# Mutations in a minibinder against an Asp23 family protein

The target is an Asp23 family protein from Streptosporangiaceae, annotated with a cell envelope-related function.

Target sequence: MTPAGSNPETAAGTDTGPDLGAGVIAERVRGCPGVAKLSGGPFGTVATYLPGDRLTGVSVDERAVEIAIVATLDRPLPEIADEVRRAVADLVGERRVNVRIDDIMERS

Starting binder, 67 residues: GKKIRNKIIFAIPVKSPKEAKRFMELEIKYAAPYAEEIKKEREEFYERAKKEKGATFIFEKIEESEN

Folding the sequences together gives this model.
Amino acid sequence: MTPAGSNPETAAGTDTGPDLGAGVIAERVRGCPGVAKLSGGPFGTVATYLPGDRLTGVSVDERAVEIAIVATLDRPLPEIADEVRRAVADLVGERRVNVRIDDIMERS
Amino acid sequence: GKKIRNKIIFAIPVKSPKEAKRFMELEIKYAAPYAEEIKKEREEFYERAKKEKGATFIFEKIEESEN
């Protein structure tokens, strides 16, 4: 007896990996006005580690999303932070969203 | 929904009086005209950074929201 679709590899727990949320979040953040680039935070600790790679500026777990950026100072910093939070709201669900601005640069 | 405590954190090293002046000018230029509190904070930071030849702008705000 071999019921179709009974393959156990469909244990879809793999979609709970932090890198799935972190990559999309990072792309959304990079698209925000006022974000010059992602930042690793004061000790390089805001990051998501991927196989063979490191995604700087976004750290995700089941309770919280941390986002660290360099801002372009073409608008008030609180507005930039709020826009980043809103830009990822649909991706983060009920998790906390902490936005950190660790540096500034002029838009060129 | 549940209350969610989001943080906004600034910890921006401003490394010289020249950078501090530029930081202040940009922040004031883009603040709404009625945001006197922002202006005052930026001017106070600028004076400290000028006196000490640099400073880190520190700000933390915790916002509660419902999901």

The site centres on the target's strand from R96 to I101. Beside it lies a helix carrying L77, P78, A81, D82 and R85, with loops around L73, E94 and I104 forming the rim. The binder lays its first strand along the target's, pairing backbone to backbone, and sets its first helix against L73, L77 and I104. All structures and binding effects here are computed, and none has been measured.

## Trial 1: I12T and L26M

In the starting binder, I12 on the first strand rests against the target's I101, D103 and I104, while L26 on the first helix meets L73 and E106. With I12T and L26M, the modelled complex seems more loosely bound. The variant has no reliable pose to inspect. Threonine may offer the nonpolar patch too little, but I cannot separate its effect from methionine's.

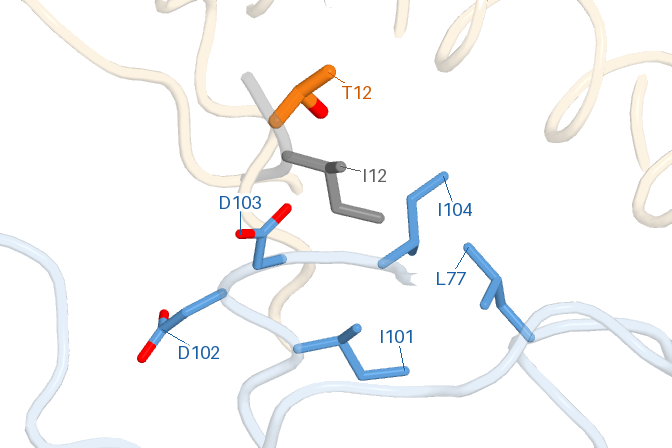
I12T beside target I101, D103 and I104, with the old side chain gray, the new one orange and target residues blue. Dashes in these pictures mark polar contacts in a single prediction; the discussion ignores those that don't recur across predictions.

## Trial 2: I4D

The binder's I4, early in the first strand, lies against the target's E94 and R96. Edited by I4D, the binder is predicted to bind less strongly than the start, and its placement becomes uncertain. Aspartate might conceivably pair with R96, but it probably gives up packing against the aliphatic parts of both residues and brings negative charge close to E94.

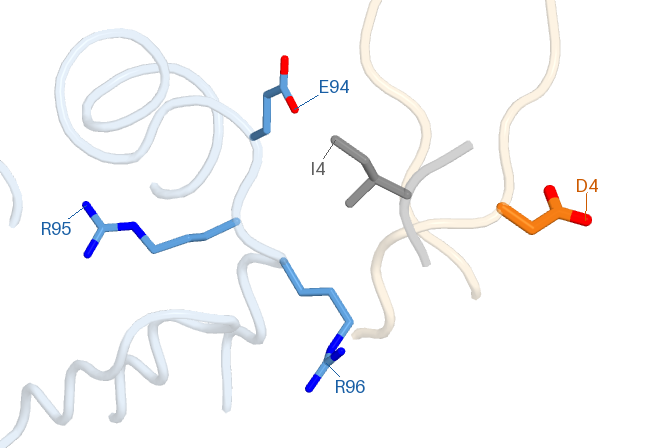
I4D laid onto the earlier pose, near target E94, R95 and R96.

## Trial 3: K7W and F23Y

The binder's K7 leans on target N98 and hydrogen-bonds through its backbone to N98 and V99. F23, on the first helix, touches target I104. Introduced together, K7W and F23Y impair predicted binding relative to the start. No dependable pose emerges, and either the bulky indole or the added hydroxyl could be responsible.

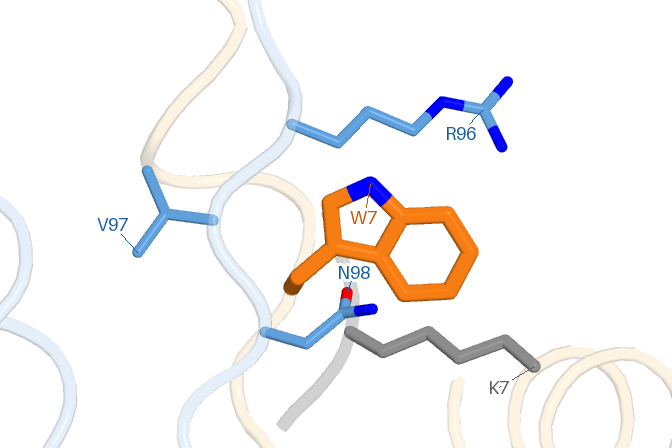
K7W with target R96, V97 and N98.

## Trial 4: I12R

This mutation puts a long, charged side chain where the binder's I12 meets target I101, D103 and I104. With I12R installed, the binder is expected to prove inferior to the start. The model cannot place it with confidence. Arginine could in principle reach D103, but I suspect this partly nonpolar spot suits a compact hydrophobe better.

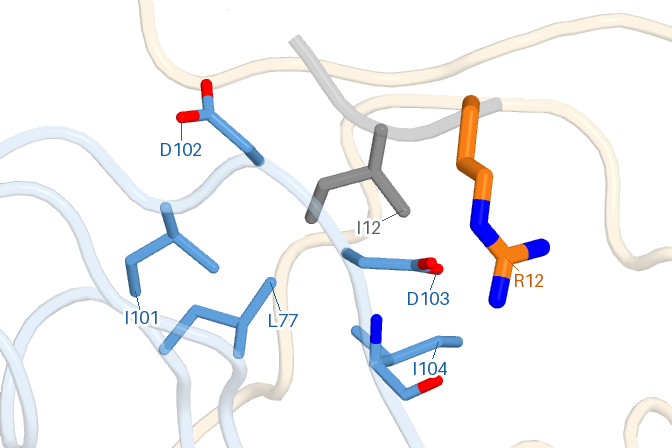
I12R laid onto the earlier pose, near target I101, D103 and I104.

## Trial 5: K7F

Here the binder's K7, next to target N98, changes alone. If the binder undergoes K7F, its complex is predicted to form less readily than the starting one. There is no trustworthy pose, but a phenyl ring seems a poor neighbour for the polar amide of N98.

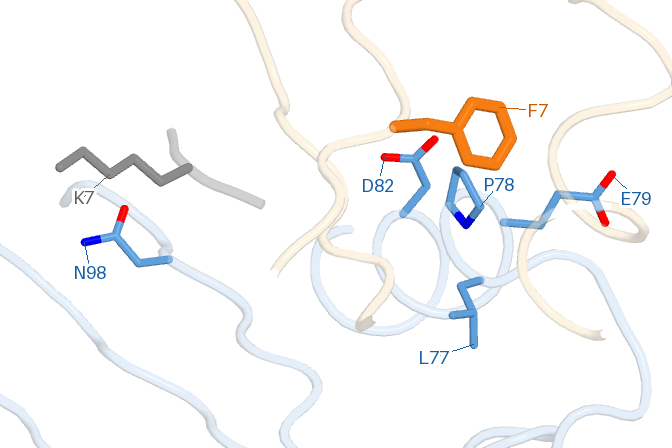
K7F laid onto the earlier pose, with target L77, P78, E79, D82 and N98.

## Trial 6: K7M

Methionine resembles the flexible stalk that the binder's K7 presents to target N98, without the charge. With K7M, the computed complex seems looser than the start, and its geometry is unsettled. Since the shape changes little, aromatic bulk is unlikely to be the whole explanation at this position, and the amino group may matter.

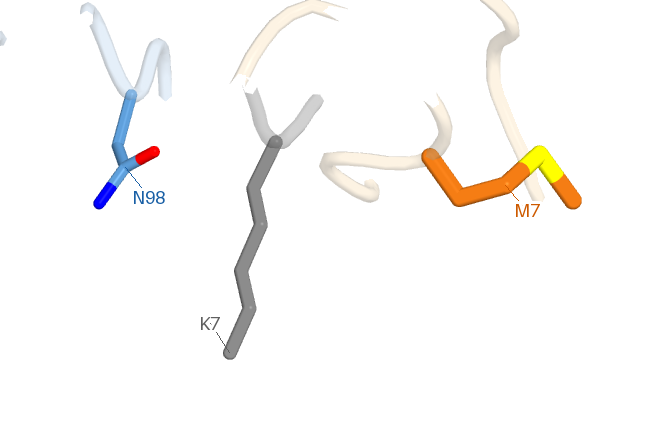
K7M laid onto the earlier pose, beside target N98.

## Trial 7: A11T and I12G

The binder's A11 pairs its backbone with target I101, and I12 covers I101, D103 and I104. Edited by A11T and I12G, the binder is expected to hold the target less strongly than the start does. No clear pose results. Glycine removes a packing side chain and tends to loosen strands, though threonine may contribute too.

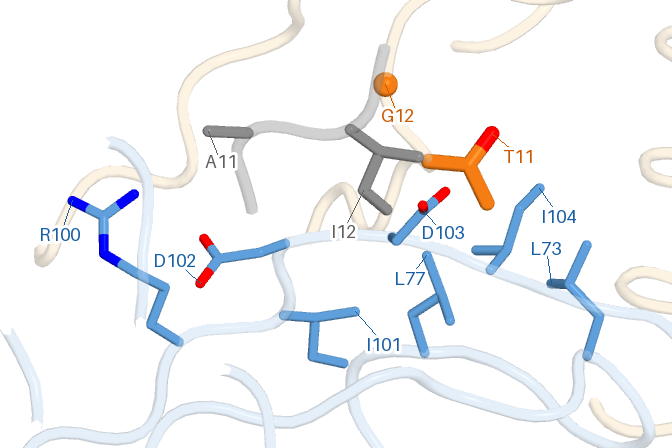
A11T and I12G laid onto the earlier pose, with target L73, L77 and R100 through I104.

## Trial 8: K7L

A branched hydrophobe now replaces the binder's lysine beside target N98. Introduced into the starting binder, K7L impairs predicted binding, again without a reliable pose. Phenylalanine, methionine and leucine each fall short on their own, which suggests that lysine's charge or polarity is useful, although its contacts do not show why.

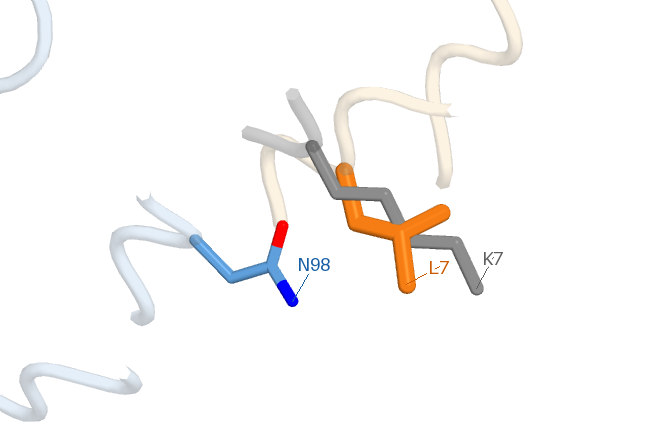
K7L beside target N98.

## Trial 9: I8L and E27L

The binder's I8 points from the first strand toward A81 on the target's helix, while E27 on the binder's first helix lies against target L77. With I8L and E27L installed, the binder is predicted to be far superior to the start. It becomes the running best, and both mutations carry forward.

L8 now nestles against target P78 and I101, whereas L27 only grazes L77 and I104. The binder's Y30 gains packing and a backbone hydrogen bond with target L77, and its P33 reaches P78. In exchange, binder F10, R22 and Y30 stop packing against target P78, E106 and D74, respectively. Leucine may fit better between the target's helix and strand, and removing a carboxylate beside L77 may make burial easier. Neither mutation can take the credit alone.

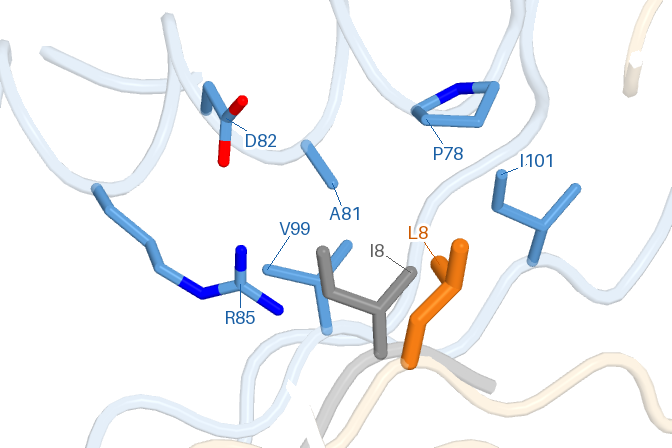
I8L among target P78, A81, D82, R85, V99 and I101.

## Trial 10: I9T and P33M

The binder's I9 pairs its backbone with target V99 and I101 and lays its side chain on R100. P33, in a binder loop, touches target P78. After I9T and P33M, the complex is predicted to form far less readily than with the running best, and no convincing pose remains. Threonine offers R100 less nonpolar surface and losing proline frees the loop, so either could be costly.

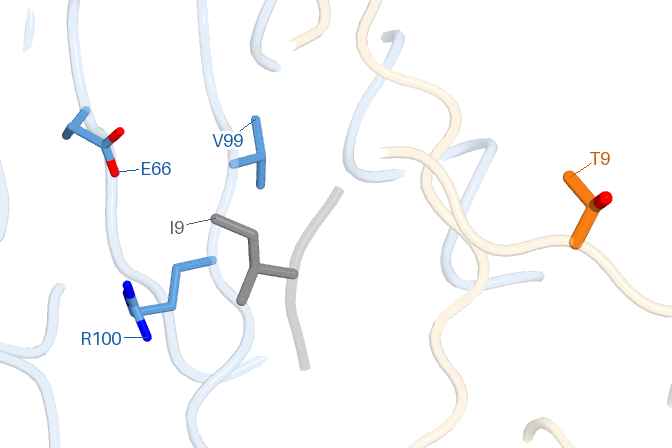
I9T laid onto the earlier pose, near target E66, V99 and R100.

## Trial 11: A32G

A32 sits in the loop after the binder's first helix and has no consistent contact with the target. With A32G, the modelled complex seems more tightly bound, and the mutation joins the running best.

G32 just brushes target P76 and P78, while binder I12 loses its packing with target I104, and P33 with P78. These contacts do not explain the gain. Glycine may let the loop turn in a way that is awkward for alanine.

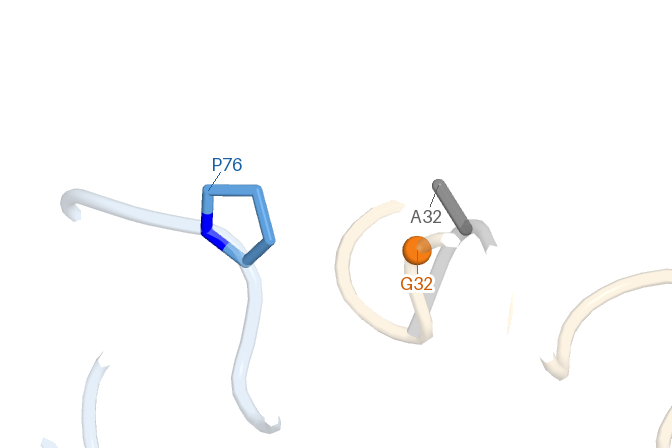
A32G near target P76.

## Trial 12: I4H and I9Y

Both isoleucines belong to the binder's first strand, I4 against target E94 and R96, and I9 against R100. Edited by I4H and I9Y, the binder is predicted to bind far less strongly than the running best.

H4 touches E94 and hydrogen-bonds to its backbone but leaves R96. Y9 keeps the strand pairing and the R100 contact. Elsewhere, binder L8 gains target V99, Y30 stops packing against L77, and N67 loses its hydrogen bond to E94. The lost packing or tyrosine's bulk could be at fault.

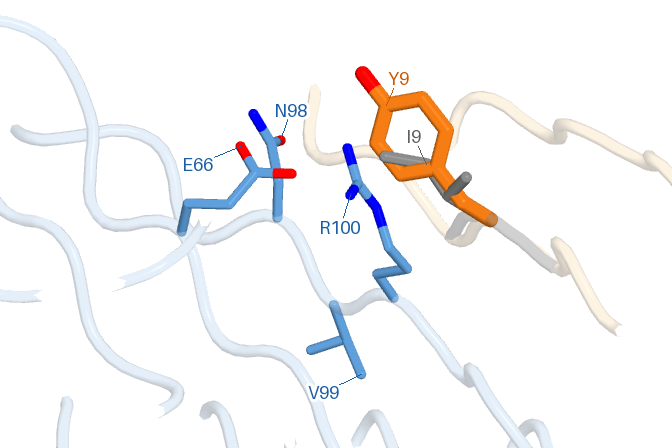
I9Y with target E66, N98, V99 and R100.

## Trial 13: K7G and I9W

In the running best, K7 bonds through its backbone to target R85, N98 and V99, and I9 continues the pairing beside R100. Introduced together, K7G and I9W severely impair predicted binding, leaving no dependable pose. A flexible glycine and a large indole plausibly unsettle the paired strand, in unknown proportions.

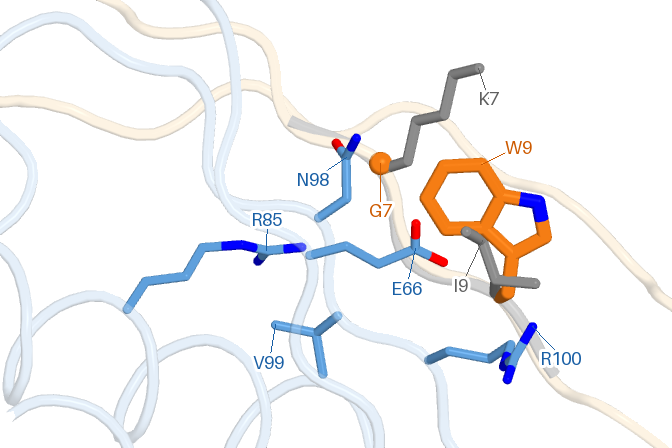
K7G and I9W with target E66, R85, N98, V99 and R100.

## Trial 14: E63D

E63, on the binder's second strand, forms a salt bridge with target R85 while sitting near the like-charged D82. With E63D installed, the binder is expected to be inferior to the running best.

D63 keeps both the bridge and the acidic neighbour, and binder N67 loses its hydrogen bond to target E94. The shorter side chain may reach R85 less comfortably, but the local contacts show no clear cause.

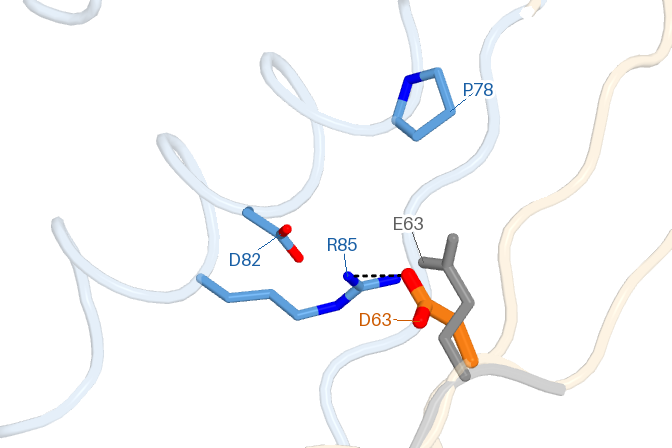
E63D near target P78, D82 and R85.

## Trial 15: I9Y and A11F

The binder's I9 and A11 both pair with the target strand and, in the running best, both touch R100. If the binder undergoes I9Y and A11F, its complex is predicted to form far less readily.

The pairing and R100 contacts survive, and F11 also reaches target P42. Binder L8 gains target V99, while N67 loses its bond to E94. Little here accounts for so large a drop, though two rings on one face of the strand may crowd R100. I9Y is shared with trial 12, but is not isolated in either.

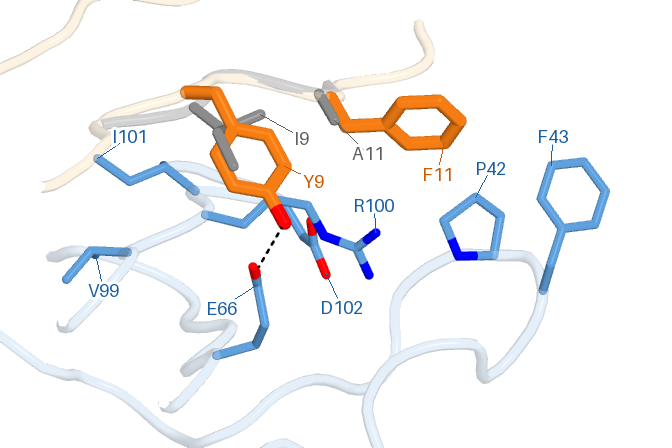
I9Y and A11F with target P42, F43, E66 and V99 through D102.

## Trial 16: F10I and F23K

F10 on the binder's first strand rests on target L77 and I101, while F23 on the first helix by now only skims D103 and I104. With F10I and F23K, the modelled complex seems more tightly bound than the running best, and both mutations are kept.

I10 makes only light contact with L77 and I101, while K23 forms a salt bridge with D103 and lies along I104. Binder I12 regains target I104 and leaves D102, and Y30 no longer packs against L77. Lysine seems well suited to an acid beside a hydrophobe, having a charged tip and an aliphatic stalk, but the smaller residue at position 10 may also help.

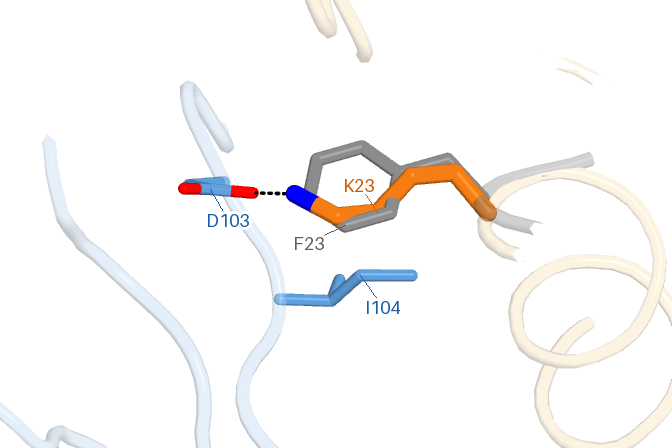
F23K beside target D103 and I104.

## The overall best and what the target wants

The best design comes from trial 16 and carries I8L, F10I, F23K, E27L and A32G. It is predicted to bind far better than the start, with a confidently modelled interface.

Final sequence: GKKIRNKLIIAIPVKSPKEAKRKMELLIKYAGPYAEEIKKEREEFYERAKKEKGATFIFEKIEESEN

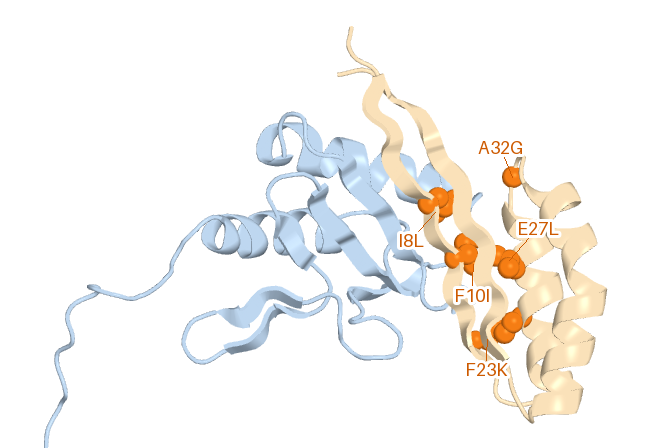
The whole final complex, with the target pale blue, the binder pale orange and side chains that differ from the start as orange spheres.

The predictions favor a binder strand whose backbone at positions 7, 9 and 11 pairs with the target's V99 and I101, with N6 bonding to target V97. Its preferred side chains are mostly compact and aliphatic: I4 against target E94 and R96, L8 between P78 and I101, I9 on R100, a small A11, and I12 on I104. Position 7, beside target N98, favors lysine.

Around that strand, the best model has binder L26 and Y30 covering target L73, Y30 bonding to the L77 backbone, and Y34 on P78. Binder K23 and E63 supply salt bridges to target D103 and R85. Glycine is favored at binder position 32, while support for L8 with L27, and I10 with K23, applies to each pair together.

The predictions argue against hydrophobic replacements at binder position 7, aspartate at 4 or 63, and arginine at 12. With less certainty, because these came in pairs, they also discourage aromatics at 9 and 11, threonine at 9 or 12, and glycine within the pairing strand.